The target was a YcfA-like protein, with this sequence: MGSKYPVLTPEEIIKLLEKFGFEKVSQKGSHVKYKKIGNPSRIVIIPMHKEIAKGTFKSILEQASIKLDDFLAQL

Its binding site spanned strands, a helical surface and nearby loops. The starting binder was a nanobody (VHH) of 124 residues: QVQLVESGGGLVQAGGSLRLSCAASGRTSAINAVGWFRQAPGKEREFVAAIRWSGGSTYYADSVKGRFTISRDNAKNTVYLQMNSLKPEDTAVYYCAALLADVDVSDDEWYQYWGQGTQVTVSS

Computed backbone of the complex, before any changes:
Amino acid sequence: MGSKYPVLTPEEIIKLLEKFGFEKVSQKGSHVKYKKIGNPSRIVIIPMHKEIAKGTFKSILEQASIKLDDFLAQL
Amino acid sequence: QVQLVESGGGLVQAGGSLRLSCAASGRTSAINAVGWFRQAPGKEREFVAAIRWSGGSTYYADSVKGRFTISRDNAKNTVYLQMNSLKPEDTAVYYCAALLADVDVSDDEWYQYWGQGTQVTVSS
Repeated sequence: MGSKYPVLTPEEIIKLLEKFGFEKVSQKGSHVKYKKIGNPSRIVIIPMHKEIAKGTFKSILEQASIKLDDFLAQL
Repeated sequence: QVQLVESGGGLVQAGGSLRLSCAASGRTSAINAVGWFRQAPGKEREFVAAIRWSGGSTYYADSVKGRFTISRDNAKNTVYLQMNSLKPEDTAVYYCAALLADVDVSDDEWYQYWGQGTQVTVSS
């Protein structure tokens, strides 16, 4: 398992985020907001494009405070 | 995971100036932009100004253009709002907020972390 960012759809990323306890809270235009309640709560904004660019995927993981390897282990 | 602390609020006469500070700590490398919003009693929160972390692009509400200047001290993870030519209608609690996603900086719905606010009161 490499540490490189695979090309995933927003739906695949969302499915994985849900396994980490994130739930949808709103949508506006082409972006959706997911939240995991905590102290502090974590909020992640996902663009609903066909494919998620590597930089966007990295940003999503930073917003979620999830390491790439931990995230991909749930595939 | 980002903490924001505002300071610099107070009472000032119309025509005067104040500088607000927003000190960011925690995972500041994840910040895409910092914005200032304000809310007067009985009114909805409104956008004031924002600055992108990368490139330093600045954005202003029409009501403050030419009077307010947003800037960032990258070494200190601190954002400033210089408020000149203050008017009574600028009276509000001012909040700084952090945006971690590349979306519209003027839309408060997207901002993920918020400070506790600092009161600015402009007397006539």

Residues are numbered sequentially along each chain, not by an antibody scheme. All structures and outcomes here were computed rather than measured, so each statement about binding is a prediction drawn from a modeled interface.

At the start, the binder's CDR3 loop supplied most of the contacts, reaching target residues that included Lys28, His31, Lys33, Ile43 and Ile45 on the strands and Gln63 on a helix. Arg27 in CDR1 hydrogen-bonded to the backbone of target Glu62 and to target Ser65, which also bonded to the binder's Gln1.

The first mutant carried Leu100Phe, replacing a CDR3 leucine that packed against target Gln63. It was predicted to be harmful, and the starting design remained the running best. No reliable pose emerged, so the new contacts were unknown. Phenylalanine is also hydrophobic, but its broad, rigid ring may have fitted poorly where the leucine sat.

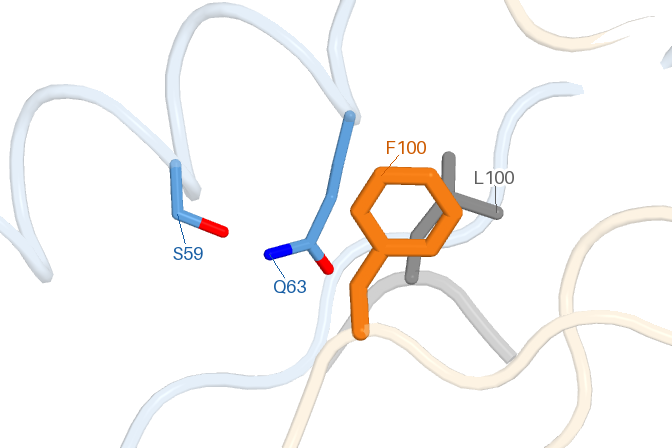
Leu100Phe is shown near target Ser59 and Gln63, with the old side chain gray, the new one orange and target residues blue. Here and below, any dashes link polar atoms that lie close in one sampled model; the text goes by what most predictions agree on, which may be fewer bonds.

Leu100Pro exchanged the same leucine, resting on target Gln63, for proline. The calculation strongly disfavored it and could not place the binder with confidence. Proline restricts the backbone and lacks an amide hydrogen, so it may have distorted CDR3 as well as removing the leucine's packing.

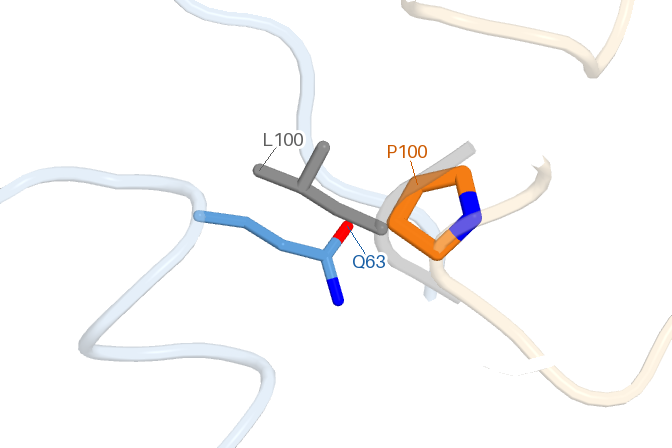
Leu100Pro is shown beside target Gln63.

Leu100Asn put a polar amide in place of the leucine lying against target Gln63. This mutant was expected to be a much weaker binder, and its pose was uncertain. Asparagine branches much as leucine does, which suggested that a similar outline was not enough without the nonpolar surface.

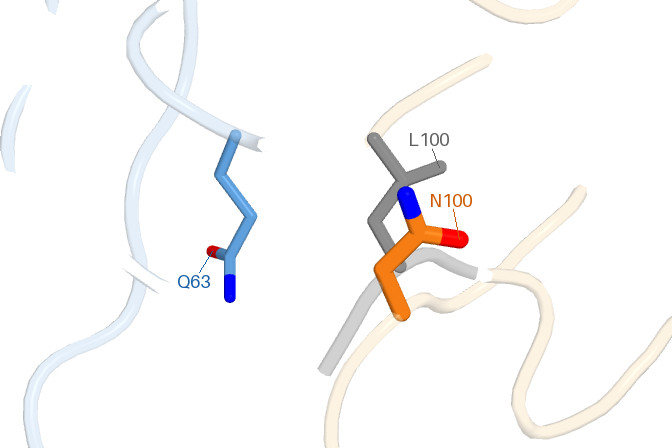
Leu100Asn is drawn with target Gln63.

Gln112Asn shortened a CDR3 residue that hydrogen-bonded to target Gln63 and to the backbone of target Ile43, while also packing against that isoleucine. The replacement was predicted to be helpful and became part of the running best. Asparagine kept both hydrogen bonds but gave up the packing, and binder Ala30 gained contact with target Glu62. The shorter amide may have let the binder settle closer to the helix.

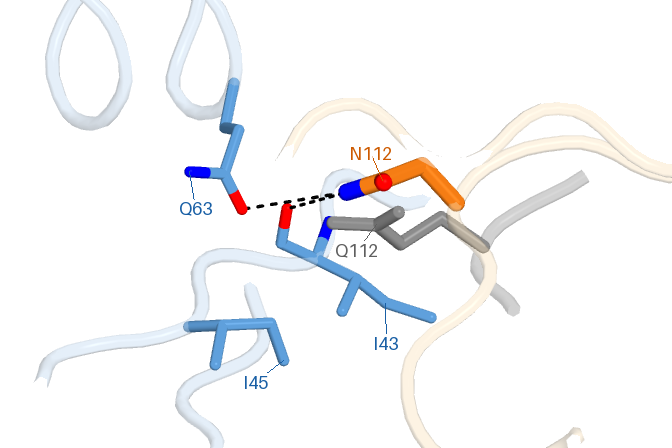
Gln112Asn is shown among target Ile43, Ile45 and Gln63.

On this new background, Leu100Arg replaced a leucine that still lay against target Gln63 and now also made a backbone hydrogen bond to target Ser59. It was predicted to diminish binding greatly and was dropped. The model gave no dependable arrangement of the complex. A long, charged side chain was probably hard to accommodate in a spot suited to compact nonpolar packing.

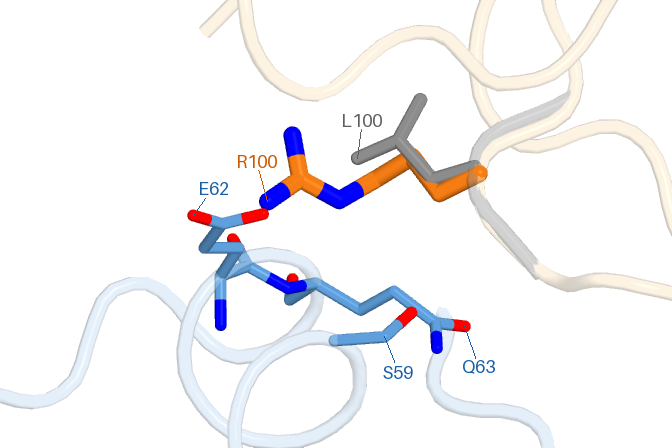
Leu100Arg is laid onto the earlier design's pose beside target Ser59, Glu62 and Gln63.

Ala101Asn enlarged the neighboring CDR3 residue, whose methyl group touched target Ile45. The calculation heavily disfavored the mutant, leaving its contacts unresolved. The amide may have been too large for the space, and burying it against an isoleucine would cost it favorable interactions with water.

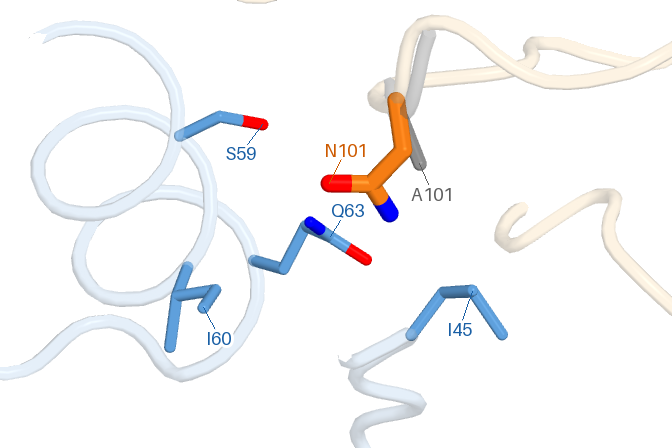
Ala101Asn is overlaid on the earlier pose with target Ile45, Ser59, Ile60 and Gln63.

In CDR1, Ala30Asn changed the alanine that had come to rest against target Glu62. A weaker binder was expected, so alanine stayed. Asparagine packed against the same glutamate without adding a hydrogen bond, and may therefore have partly buried a polar group for no return.

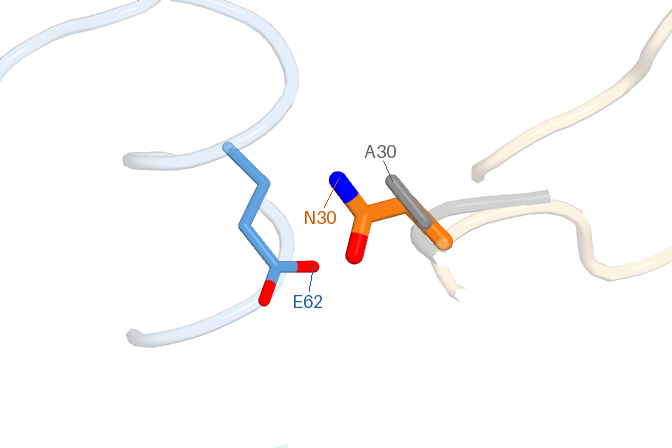
Ala30Asn is shown next to target Glu62.

Arg27Leu removed a positive charge from CDR1, at an arginine that by this stage only grazed target Glu62. The calculation favored it, and it joined Gln112Asn in the running best. Leucine made equally marginal contact with that glutamate, so the contacts did not explain the gain. An effect on the shape of CDR1 was one possibility.

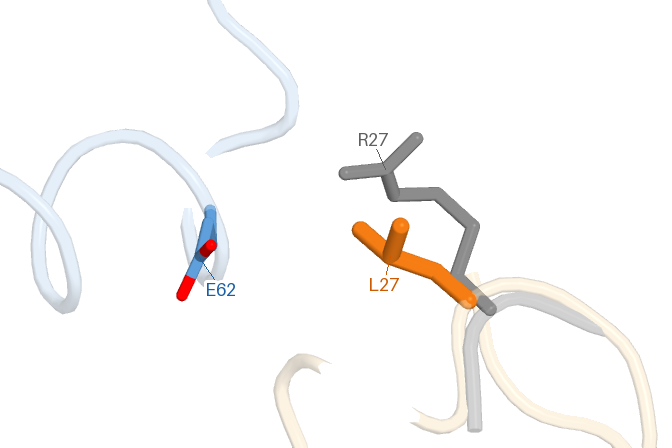
Arg27Leu is drawn alongside target Glu62.

Leu100Thr returned to the CDR3 leucine that packed against target Gln63 and bonded through its backbone to target Ser59. The replacement was predicted to be very harmful, and no trustworthy pose was found. Threonine is shorter, more polar and branched next to the backbone, so it may have reproduced neither the leucine's reach nor its local conformation.

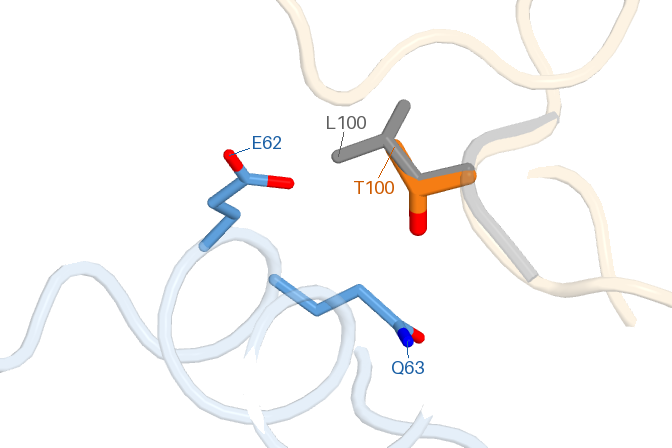
Leu100Thr is placed on the earlier pose near target Glu62 and Gln63.

Glu109Asp shortened a CDR3 acid that hydrogen-bonded to target Ser26 and, through its backbone, to target Lys33. It was predicted to be harmless but of no clear benefit, and the running best kept glutamate. Aspartate retained the backbone bond, lost the serine contact, packed against target Lys28 and formed salt bridges with both lysines. These changes may have offset one another, particularly as exposed salt bridges often contribute little in water.

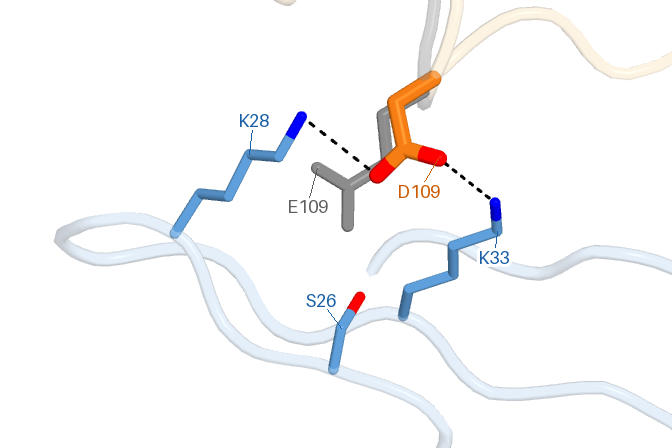
Glu109Asp is shown with target Ser26, Lys28 and Lys33.

Asn112Tyr introduced an aromatic ring where the binder's asparagine hydrogen-bonded to the target's Ile43 backbone and Gln63. The mutant was expected to be a far weaker binder and was set aside. Its position on the target could not be established. Since both glutamine and asparagine had made those bonds, tyrosine probably removed a useful amide while crowding the space between strand and helix.

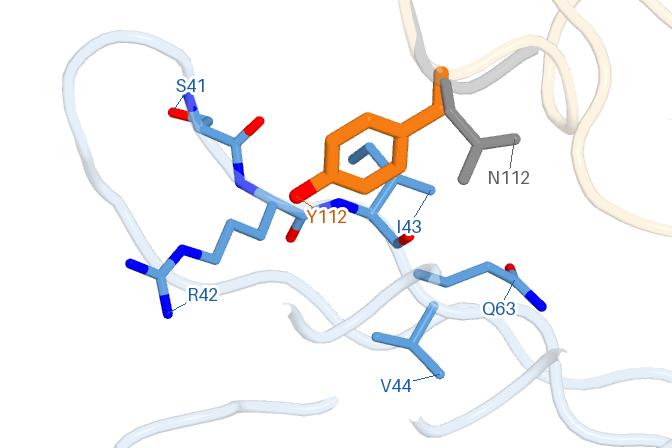
Asn112Tyr is laid onto the earlier pose among target Ser41, Arg42, Ile43, Val44 and Gln63.

Leu27Gly removed the CDR1 side chain that lightly brushed target Glu62. This was predicted to diminish binding, and leucine was retained. Glycine had no consistent contact with the target, although binder Gln1 gained a hydrogen bond to target Arg42 and binder Glu109 packed against target Lys33. With leucine preferred over both arginine and glycine, a nonpolar side chain here may have helped support the loop itself.

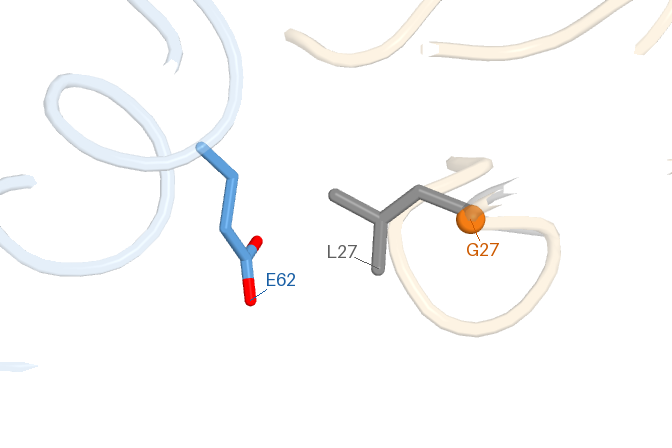
Leu27Gly is shown in relation to target Glu62.

Val103Tyr enlarged a CDR3 residue that sat against target His31. The calculation strongly disfavored it. Tyrosine still packed against the histidine, and binder Trp110 gained contact with target Val32 and Lys33, but binder Glu109 lost its hydrogen bond to target Ser26. The ring may have pushed the loop into a poorer fit, though these contacts alone did not account for so large a penalty.

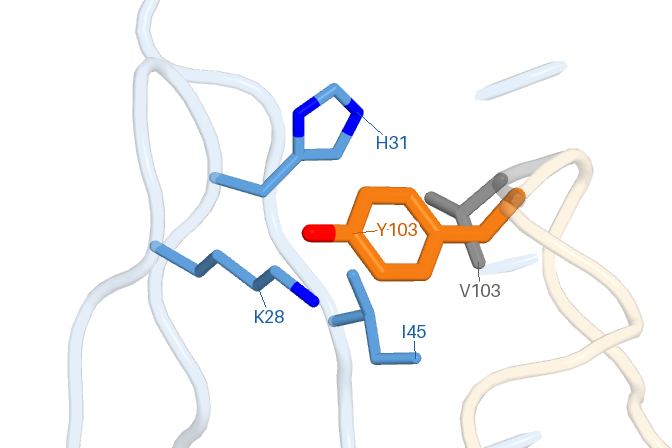
Val103Tyr is drawn with target Lys28, His31 and Ile45.

Asp107Tyr replaced a CDR3 aspartate that formed a salt bridge with target Lys28. It was predicted to boost binding and was carried forward with Arg27Leu and Gln112Asn. Tyrosine packed against the lysine, while target Lys33 gained a salt bridge with binder Glu109 and additional packing from binder Trp110. Hydrogen bonds were lost between binder Glu109 and target Ser26, and between binder Asn112 and target Gln63. Lysine's long hydrocarbon stem can support an aromatic ring, and that packing, together with the adjustments nearby, may have outweighed the lost polar contacts.

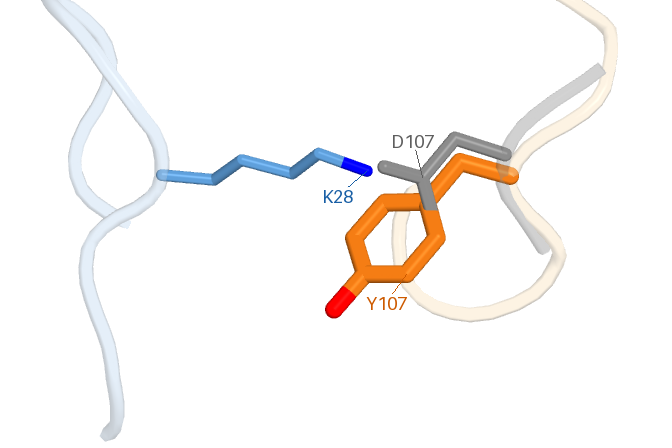
Asp107Tyr is shown beside target Lys28.

Trp110Met substituted a flexible chain for the CDR3 ring system that contacted target Lys28, His31, Lys33 and Ile45. It was predicted to be highly harmful, so tryptophan remained. No convincing complex was obtained. Although hydrophobic, methionine probably lacked the broad, flat surface needed to span these strand residues.

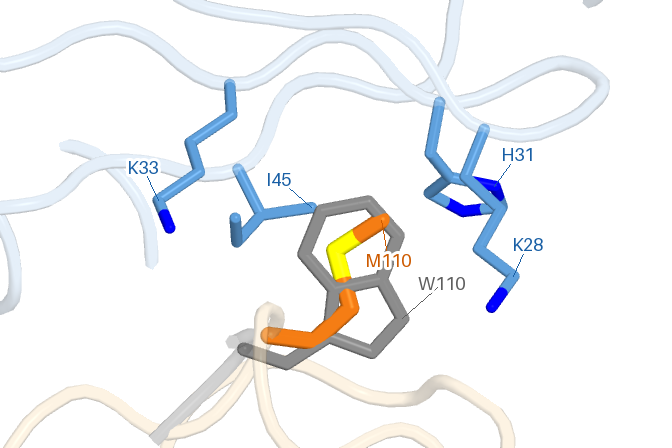
Trp110Met is shown amid target Lys28, His31, Lys33 and Ile45.

Ala101Leu added nonpolar bulk to the CDR3 alanine touching target Ile45. Much weaker binding was expected, and the running best was unchanged. The model could not settle on a pose. Because polar asparagine and nonpolar leucine both fared badly here, limited room was a likelier explanation than polarity alone.

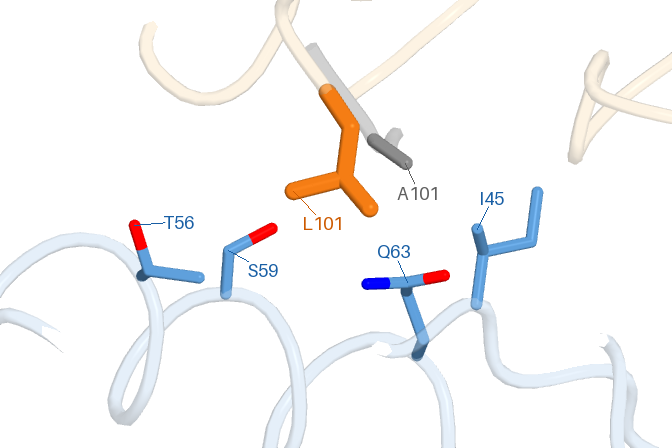
Ala101Leu is overlaid on the earlier pose with target Ile45, Thr56, Ser59 and Gln63.

The best design overall combined Arg27Leu, Asp107Tyr and Gln112Asn. It had a confidently modeled interface and was expected to be a much stronger binder than the starting nanobody. Its sequence was: QVQLVESGGGLVQAGGSLRLSCAASGLTSAINAVGWFRQAPGKEREFVAAIRWSGGSTYYADSVKGRFTISRDNAKNTVYLQMNSLKPEDTAVYYCAALLADVDVSYDEWYNYWGQGTQVTVSS

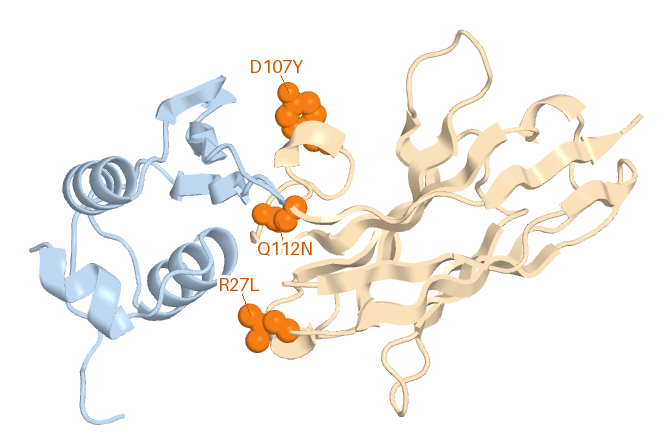
The whole final complex is shown with the target pale blue, the binder pale orange and the side chains that differ from the start as orange spheres.

Taken together, the predictions favored a binder whose CDR3 joined the target's strands and helix through closely fitted side chains. On the strands, they favored a broad tryptophan at binder position 110 across target Lys28, His31, Lys33 and Ile45, a small alanine at 101 against target Ile45, and a compact valine at 103 against target His31. Tyrosine was preferred to aspartate at binder position 107, beside target Lys28, while either acid served at 109, beside target Lys33. A short amide at binder position 112 suited the backbone of target Ile43.

Along the helix, the predictions favored binder Leu100, at target Ser59 and Gln63, over every alternative tried. In CDR1 they preferred alanine at 30, against target Glu62, and leucine at 27 despite its scant contact. The replacements to avoid were those that added bulk at binder positions 30, 101, 103 or 112, put glycine at 27, or gave up Leu100 or Trp110.